The problem at this site is how to hold a surface where charged, polar and greasy groups sit side by side. The target, a POTRA domain-containing protein from Proteus, presents lysine-rich helices with exposed tyrosine, proline and leucine, next to a strand bearing glutamines. A binder must cover the nonpolar patches without leaving buried polar groups unpaired. Every structure and outcome here comes from prediction, and none has been measured.

Target: MHKFKKIHLFCFVLLLFSKNSFSLNNESVNNNCFLINKIDLIGSNLLDYRSKSKIISPYLQQCLTSNKIKKIAELITHNYIKKGYVTSQAIIEEQEISNHKLVIKIIEGRIKDISINGVSSRLVDIIFPSFKGAILNLRELEHGLEQLNRLTTSQYTLDIKPSDSVGYSSIFIVQNNKKLLLKIN

Starting antibody Fv: VH: EVQLVESGGGLVKPGGSLRLSCAASGFTFSDYWMNWVRQAPGKGLEWVGRIENKADGSPTDYAAPVKGRFTISRDDSKNTLYLQMNSLKSEDTAVYYCTTNGEDYPSAQAFQYWGQGTLVTVSS VL: QSVLTQPPSVSGAPGQRVTISCTGSSSKNGEGQVFYWYQQLPGTAPKLIIYGNNKRPSGVPDRFSASKSGPSASLAITGLQAEDEADYYCQSPDPGSSSGSVFGTGTKVTVL

The predicted pose of the binder on its target:
Amino acid sequence: MHKFKKIHLFCFVLLLFSKNSFSLNNESVNNNCFLINKIDLIGSNLLDYRSKSKIISPYLQQCLTSNKIKKIAELITHNYIKKGYVTSQAIIEEQEISNHKLVIKIIEGRIKDISINGVSSRLVDIIFPSFKGAILNLRELEHGLEQLNRLTTSQYTLDIKPSDSVGYSSIFIVQNNKKLLLKIN
Amino acid sequence: EVQLVESGGGLVKPGGSLRLSCAASGFTFSDYWMNWVRQAPGKGLEWVGRIENKADGSPTDYAAPVKGRFTISRDDSKNTLYLQMNSLKSEDTAVYYCTTNGEDYPSAQAFQYWGQGTLVTVSS
Amino acid sequence: QSVLTQPPSVSGAPGQRVTISCTGSSSKNGEGQVFYWYQQLPGTAPKLIIYGNNKRPSGVPDRFSASKSGPSASLAITGLQAEDEADYYCQSPDPGSSSGSVFGTGTKVTVL
Repeated sequence: MHKFKKIHLFCFVLLLFSKNSFSLNNESVNNNCFLINKIDLIGSNLLDYRSKSKIISPYLQQCLTSNKIKKIAELITHNYIKKGYVTSQAIIEEQEISNHKLVIKIIEGRIKDISINGVSSRLVDIIFPSFKGAILNLRELEHGLEQLNRLTTSQYTLDIKPSDSVGYSSIFIVQNNKKLLLKIN
Repeated sequence: EVQLVESGGGLVKPGGSLRLSCAASGFTFSDYWMNWVRQAPGKGLEWVGRIENKADGSPTDYAAPVKGRFTISRDDSKNTLYLQMNSLKSEDTAVYYCTTNGEDYPSAQAFQYWGQGTLVTVSS
Repeated sequence: QSVLTQPPSVSGAPGQRVTISCTGSSSKNGEGQVFYWYQQLPGTAPKLIIYGNNKRPSGVPDRFSASKSGPSASLAITGLQAEDEADYYCQSPDPGSSSGSVFGTGTKVTVL
């Protein structure tokens, strides 16, 4: 049995059937959803069981379209962002839906480094203790920024940028452009 | 205590309109998918439609016989579900129930809580 | 579009076992399909008695049980009692429509 014989005949039949069958099947048999009975979140250390269940349970034991599956990941990501975890996200990798189980991977975003105007100093460590490698939470960073602003006459802002490490972000604290002409004394 | 109370049923002529309400209490209404189910006199249960929770934007879905004529909505500030029925037909005569799942069950398809129902009669 | 077919009626004497079948007309996801069962006493709203194919809510007697085989489900009532005289409905997600739901045609249980 030759691969070319199988490919030649099967590909012509398959290509014709898959092109025309997709159109005819979509018109006559309208079913482009996946029955999902269980959803596993992998890498979710910050969400408690009740928060996970509240987002996920309405979708269980029914046929879900791709758009609905994407919506579940969006709702999980939104929950992280709402709690201040602004670099965390839920992603759905390419997978086979085996035994009606959907796997959603959670990337809980972390801090690689924090710098202030190019200063890697003890002040950074005092204001942002143990933040390197920790899960990034914007509310915690904003508290540190407020403390920095109280210690100086300047106003500082945060800029969060991706780092060269997957799942890690670099925090740049920069001084606002502020001129105090009366500050000569 | 979860409670669902339908109201707004009554007699209406064919081609007319009616709006049903379902007052909810005893749970966080905005977190739940809500359904309407109807039952014609002496007949079986028929799913009418659904509105999803606030967090996913409250999209709706309808059974074929009512699509285009019925509109489900919700007011989460009032804990109230609505069914707007337009272009009513005699075959729409039924008791209308609102229903929802409980937190103890893993799916929105588990209709744990039901109201008492409200009767809609479409007759000349 | 989907239909769940139940017998119109079944009957039994007190103490006997009755079963109610629930059969889909077609299903693309028959092995994963999940069935729910409801009891409706005369003049009342339906009551959930089986969820997740075979699990009972709190307060439902253990003489109610259910099973499924592919696209078919079955409810069993053992030790039949007069108060079990009611209409019974299966329900399942609509396999042809996302988030849709389908009720079975209903079965009247009569206690002789």

Numbering runs sequentially along each chain. Binder residues are labelled heavy or light, and unlabelled residues belong to the target. At the outset, the heavy loops lie over Lys54, Pro58, Tyr59 and the helix carrying Lys68 and Leu75, while the light loops meet Leu35, Asn37, Gln61 and Gln62. Each variant is built on the incumbent, the best design so far, and compared with it.

The first variant combines heavy Pro106Tyr, light Lys28Arg and light Pro93Gly, and computed binding goes down sharply. In the incumbent, heavy Pro106 grazes Ser57, Pro58 and Leu60, light Lys28 rests on Asn31, and light Pro93 lies against Gln62. The variant has no reliable pose. Removing prolines may loosen both CDR3 loops, but the edits cannot be judged separately.

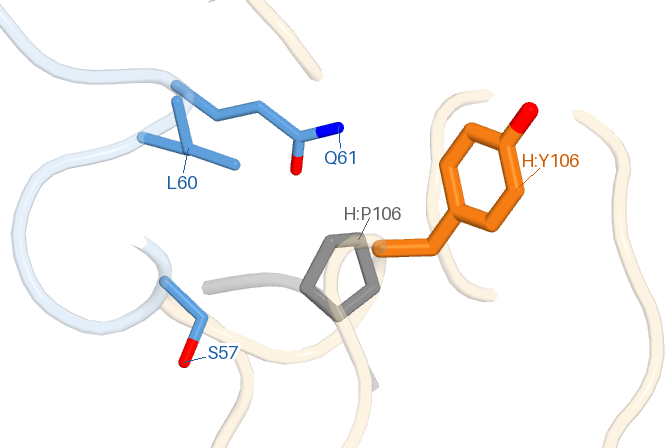
Heavy Pro106Tyr, laid onto the earlier pose near Ser57, Leu60 and Gln61, with the old side chain gray, the new one orange and target residues blue. Dashes in these pictures mark polar contacts in a single prediction; only those that persist from model to model count as bonds in the text.

Heavy Ser107Gly is predicted to be deleterious. The serine hydrogen-bonds to the Leu60 backbone and packs against Gln61, whereas glycine only brushes this area. Light Asn29 also loses its contact with Leu35. The small hydroxyl probably helps anchor CDR-H3.

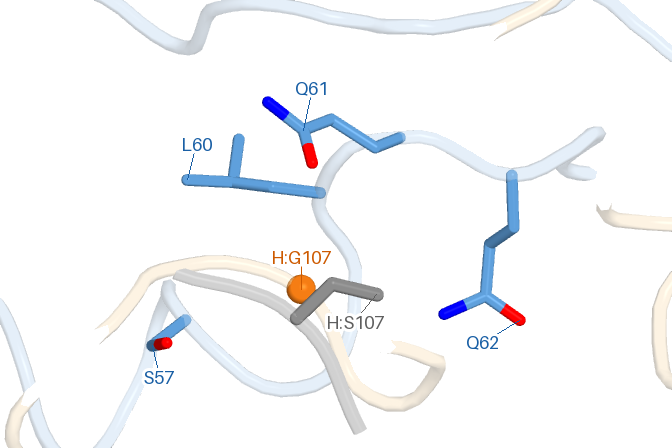
Heavy Ser107Gly beside Ser57, Leu60, Gln61 and Gln62.

With heavy Asp31Asn, light Lys28Thr and light Val34Phe, the design ranks far lower and cannot be placed with confidence. The edits remove the charge that pairs heavy Asp31 with Lys54, shorten the light side chain touching Asn31, and put a ring where light Val34 meets Gln61. Lost attraction and crowding are both plausible causes.

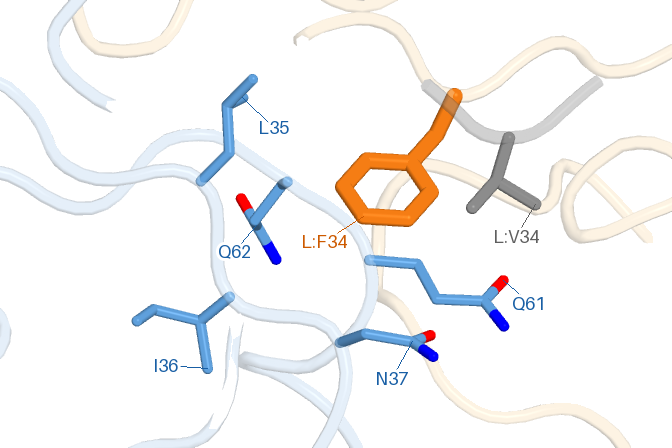
Light Val34Phe with Leu35, Asn37, Gln61 and Gln62.

Heavy Tyr105Met, heavy Pro106Val and light Pro93Gly together send computed binding steeply down, leaving no dependable pose. Heavy Tyr105 has no steady target contact to lose. The same prolines are replaced as in the first variant, which again suggests a role in loop shape without showing which matters.

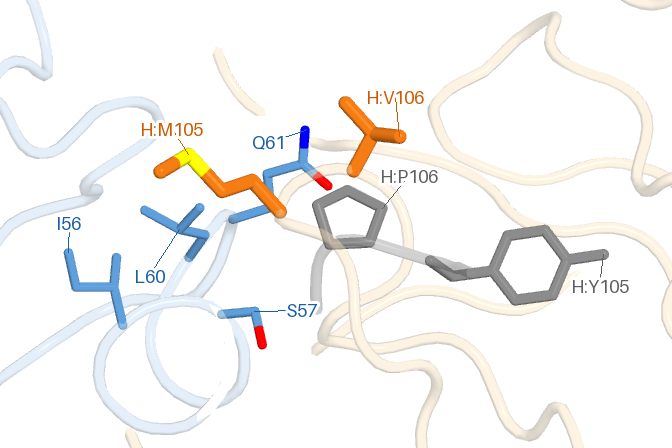
Heavy Pro106Val and heavy Tyr105Met near Ile56, Ser57, Leu60 and Gln61.

Heavy Ser107Asp alone ranks far lower. The serine's hydrogen bond to the Leu60 backbone gives way to a complex with no trustworthy arrangement. Aspartate is larger and charged, and cannot donate a hydrogen bond as serine can. Taken with the glycine result, this suggests a need for a small, neutral polar group.

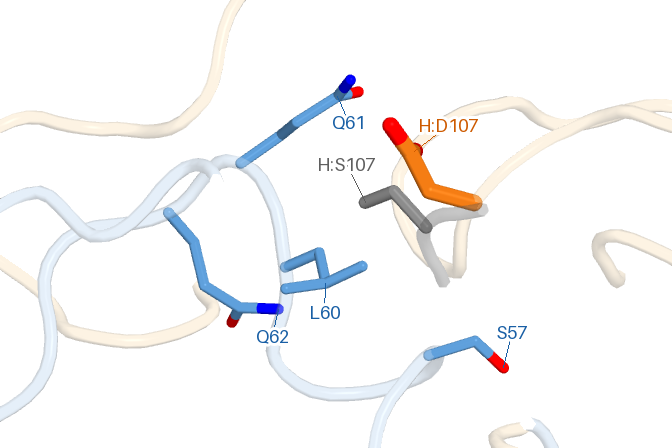
Heavy Ser107Asp, laid onto the earlier pose beside Leu60, Gln61 and Gln62.

The combination of heavy Asp56Glu, light Gly32Pro and light Ser98Asn is predicted to be strongly deleterious. Beforehand, heavy Asp56 hydrogen-bonds to Tyr59, light Gly32 bonds through its backbone to Asn37, and light Ser98 skims Cys63 and Thr65. Afterward the pose is uncertain. Proline restricts the backbone and lacks an amide hydrogen, making it a suspect, though the edit is not isolated.

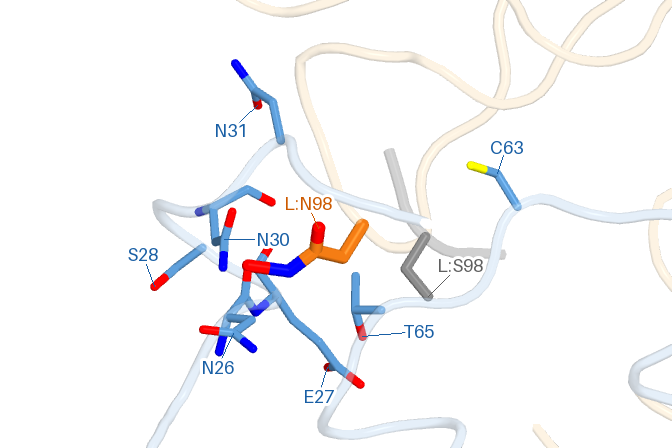
Light Ser98Asn with Asn30, Asn31, Cys63 and Thr65.

Computed binding also falls a long way with light Ser98Val alone. The serine's faint contacts with Cys63 and Thr65 do not explain so large a loss, and valine yields no convincing pose. Branching close to the backbone may disturb CDR-L3.

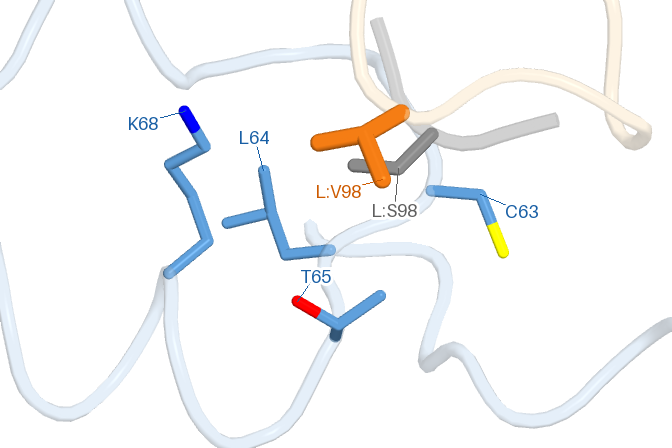
Light Ser98Val, laid onto the earlier pose near Cys63, Leu64, Thr65 and Lys68.

Light Gly32Tyr ranks far below the incumbent. Glycine brings its backbone close enough to hydrogen-bond with Asn37, and with tyrosine the model finds no settled placement. A side chain here may obstruct that approach or disfavor a turn that glycine adopts easily.

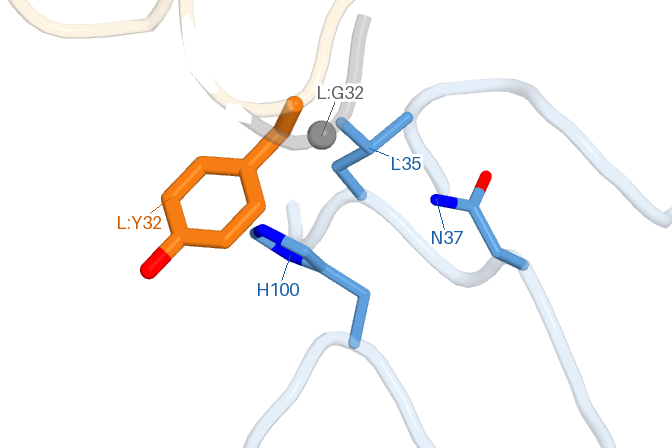
Light Gly32Tyr, laid onto the earlier pose beside Leu35, Asn37 and His100.

Heavy Asp56Glu, now on its own, lowers computed binding. Glutamate keeps the hydrogen bond to Tyr59 and the contact with Leu75, but packs on Tyr59 in place of Lys71. Heavy Gln109 gains a contact with Gln62. The charge is unchanged, so the extra length seems to fit less well.

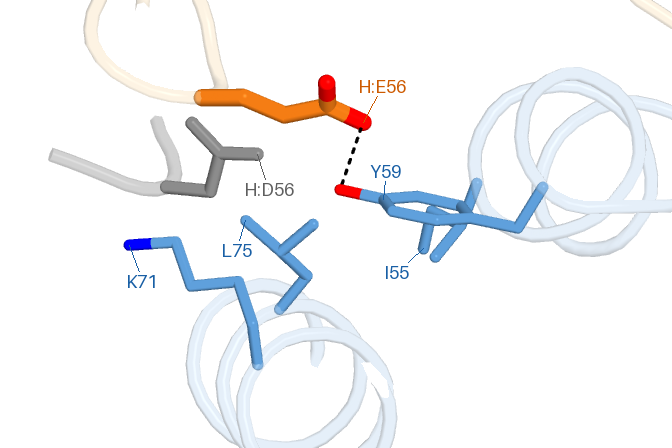
Heavy Asp56Glu among Ile55, Tyr59, Lys71 and Leu75.

Heavy Arg50Lys is predicted to be beneficial, and this variant becomes the incumbent. Both side chains are positive and make only glancing contact with Gln62, so the contacts do not account for the gain. The slimmer lysine might let neighboring residues settle better.

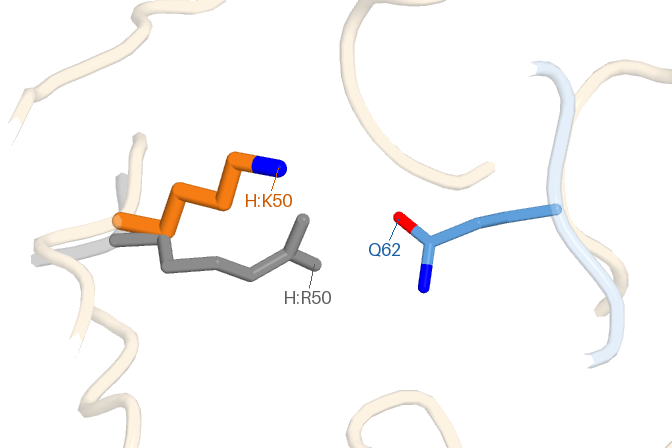
Heavy Arg50Lys near Gln62.

Heavy Asp56Thr is predicted to be neutral and is not kept. In the current incumbent, the aspartate hydrogen-bonds to Tyr59, forms a salt bridge with Lys68 and packs on Lys71. Threonine only brushes Tyr59, Lys71 and Leu75, but heavy Glu52 picks up a hydrogen bond to Tyr59. That compensation may be why the charge is dispensable.

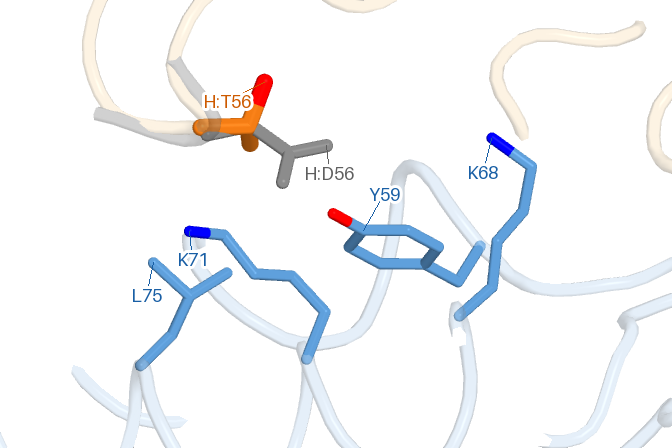
Heavy Asp56Thr with Tyr59, Lys68, Lys71 and Leu75.

Pairing heavy Ala55Val with light Ser98Tyr makes computed binding go up, and both edits are carried forward. Heavy Val55 packs on Leu75, which alanine hardly reaches. Light Tyr98 trades the serine's contact with Cys33 for Gln62, Leu64 and Lys68. Both edits add nonpolar contact, so the credit cannot be assigned to either. The earlier trouble with valine at light 98 is evidently not simply one of size, and an unbranched stem carrying a flat ring may suit the loop better.

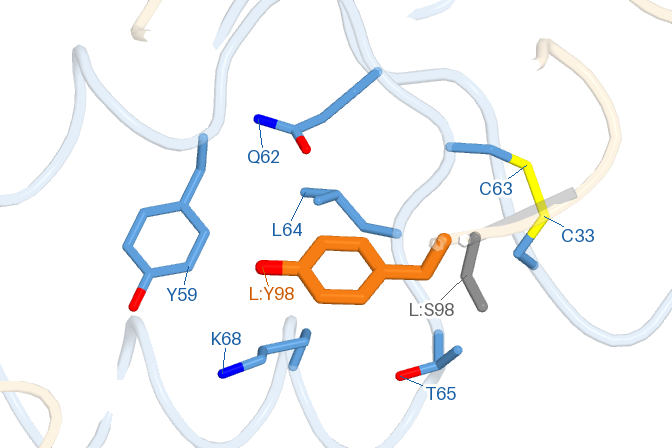
Light Ser98Tyr with Cys33, Gln62, Leu64 and Lys68.

A variant with heavy Asp56Thr, light Asn29Gln and light Ser99Gly ranks higher and takes over as the incumbent. Heavy Thr56 gives up the aspartate's hydrogen bond to Tyr59 and contact with Lys71, and packs on Tyr59 and Leu75. Light Gln29 meets Asn30 where asparagine met Leu35, and light Gly99 grazes Gln62, where serine had no steady contact.

Elsewhere, heavy Glu52 bonds to Tyr59, heavy Asn53 bonds to the Lys54 backbone, and heavy Asp31 gains a salt bridge with the target's Arg50. The threonine edit was neutral by itself, so the gain may come from the light edits or from the combination in this newer background.

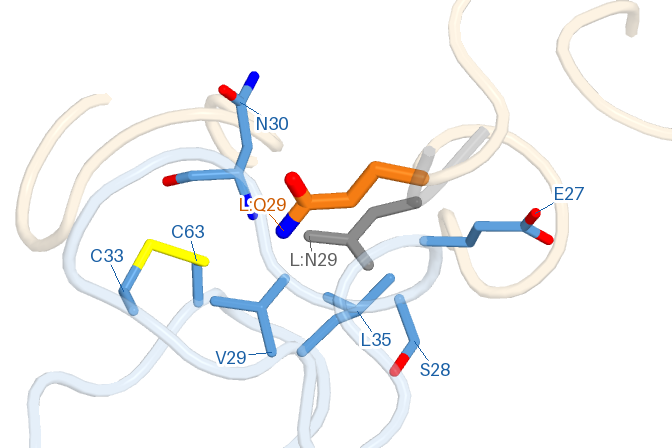
Light Asn29Gln near Asn30, Cys33 and Leu35.

Light Gly32Leu, light Gln33Arg and light Pro93His drive computed binding far down. Light Leu32 packs on Leu35 and Cys63, but the backbone bond to Asn37 is gone. Light Arg33 loses the glutamine's faint touch on Leu35, while light His93 keeps Gln62 and adds Cys63. Light Gln29 gains Cys33, and light Tyr98 comes away from Cys63 and Leu64. The new packing apparently cannot repay the lost contacts, consistent with a need for glycine at light 32, although no single edit can be blamed.

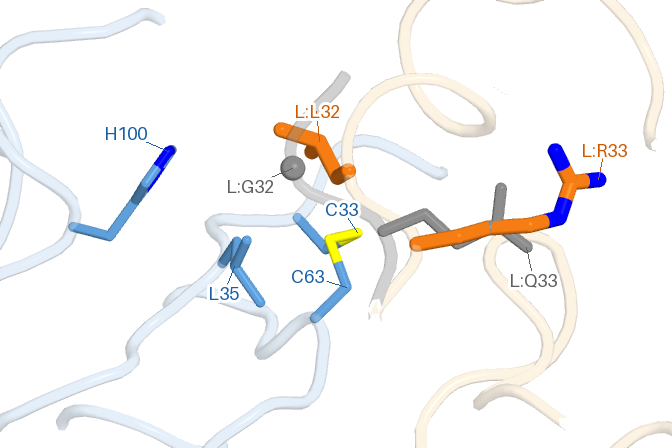
Light Gly32Leu and light Gln33Arg near Cys33, Leu35 and Cys63, with the old binder laid onto the new pose.

Light Tyr98Phe leaves computed binding about level, and the incumbent stays. Phenylalanine packs on Tyr59, Cys63, Leu64 and Lys68 just as tyrosine does, and heavy Glu52 adds packing on Tyr59. The ring appears to do the work, with little help from the hydroxyl.

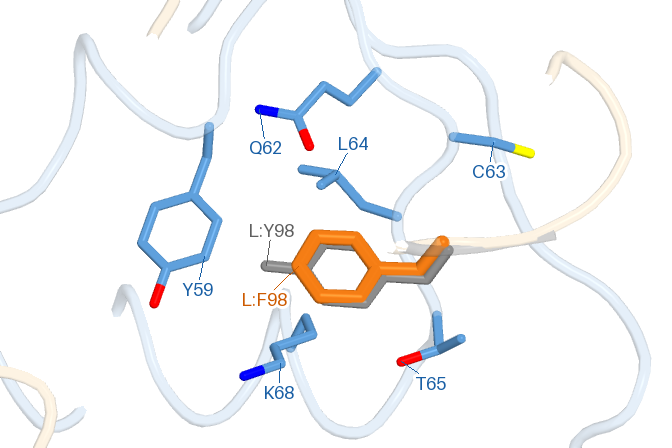
Light Tyr98Phe with Tyr59, Cys63, Leu64 and Lys68.

Heavy Trp33Tyr ranks lower. Tryptophan spans Pro58 and Tyr59, whereas tyrosine reaches only Pro58. Heavy Glu52 loses its hydrogen bond to Tyr59, and heavy Ala108 loses a backbone bond with Pro58, although light Tyr98 gains Gln62. The broad indole probably both covers this patch and holds the neighboring polar contacts in register.

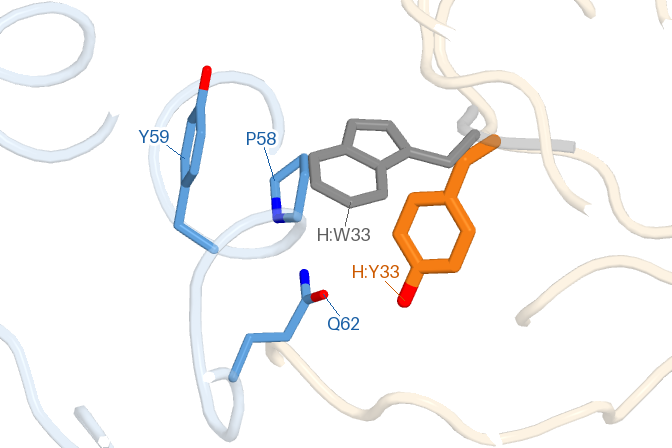
Heavy Trp33Tyr against Pro58, Tyr59 and Gln62.

Heavy Asp31Asn, light Tyr36Phe and light Ser97Thr are together predicted to be deleterious. Heavy Asn31 loses the salt bridge to the target's Arg50 and only skims Lys54. Light Phe36 cannot make the tyrosine's hydrogen bond to Gln61, while light Thr97 brushes Cys33 and Cys63 as serine does. Heavy Asn53 loses its bond to the Lys54 backbone, and heavy Val55 shifts from Lys54 and Ile55 to Leu75. The lost polar pairings are the likeliest cause, though their shares are unknown.

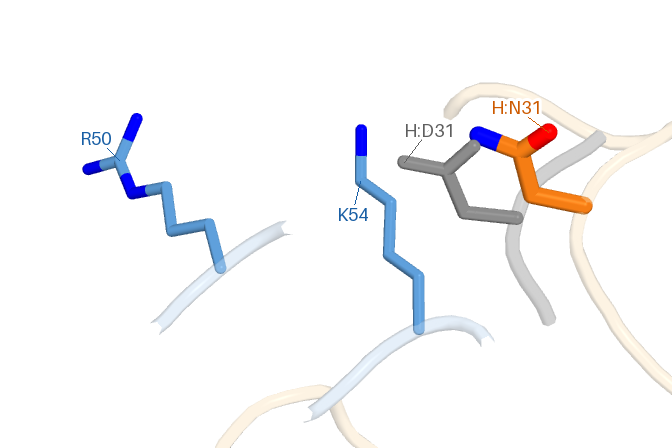
Heavy Asp31Asn beside the target's Arg50 and Lys54.

The best design overall carries heavy Arg50Lys, Ala55Val and Asp56Thr with light Asn29Gln, Ser98Tyr and Ser99Gly. It ranks far higher than the start, and its interface is predicted with confidence.

Final design: VH: EVQLVESGGGLVKPGGSLRLSCAASGFTFSDYWMNWVRQAPGKGLEWVGKIENKVTGSPTDYAAPVKGRFTISRDDSKNTLYLQMNSLKSEDTAVYYCTTNGEDYPSAQAFQYWGQGTLVTVSS VL: QSVLTQPPSVSGAPGQRVTISCTGSSSKQGEGQVFYWYQQLPGTAPKLIIYGNNKRPSGVPDRFSASKSGPSASLAITGLQAEDEADYYCQSPDPGSYGGSVFGTGTKVTVL

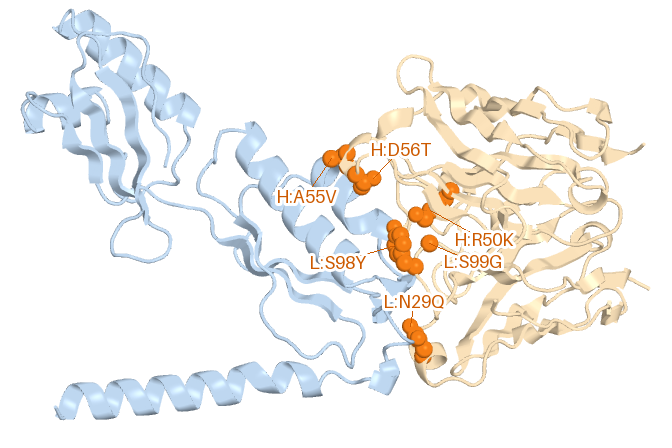
The whole final complex, with the target pale blue, the binder pale orange and side chains that differ from the start as orange spheres.

The predictions favor a binder that covers the region from Pro58 to Lys68 with aromatic rings and surrounds them with well-placed polar partners. Heavy 33 is best served by tryptophan over Pro58 and Tyr59. Light 98 takes tyrosine or phenylalanine against Tyr59, Cys63, Leu64 and Lys68. Compact side chains, heavy Val55 and Thr56, line the neighboring helices, and lysine is preferred to arginine at heavy 50 for reasons that remain unclear.

Among the polar contacts, the clearest case is for serine at heavy 107, bonding to the Leu60 backbone, and glycine at light 32, whose backbone meets Asn37. The modelled interface also uses acids at heavy 31 for the target's Arg50 and at heavy 52 for Lys68 and Tyr59, along with heavy Asn53 for the Lys54 backbone and the light Tyr36 hydroxyl for Gln61. None of these is tested alone.

The predictions argue against glycine or aspartate at heavy 107, bulk at light 32, valine at light 98, glutamate at heavy 56 and a smaller ring at heavy 33. The prolines at heavy 106 and light 93 are probably best kept as well, although they are only ever replaced alongside other edits.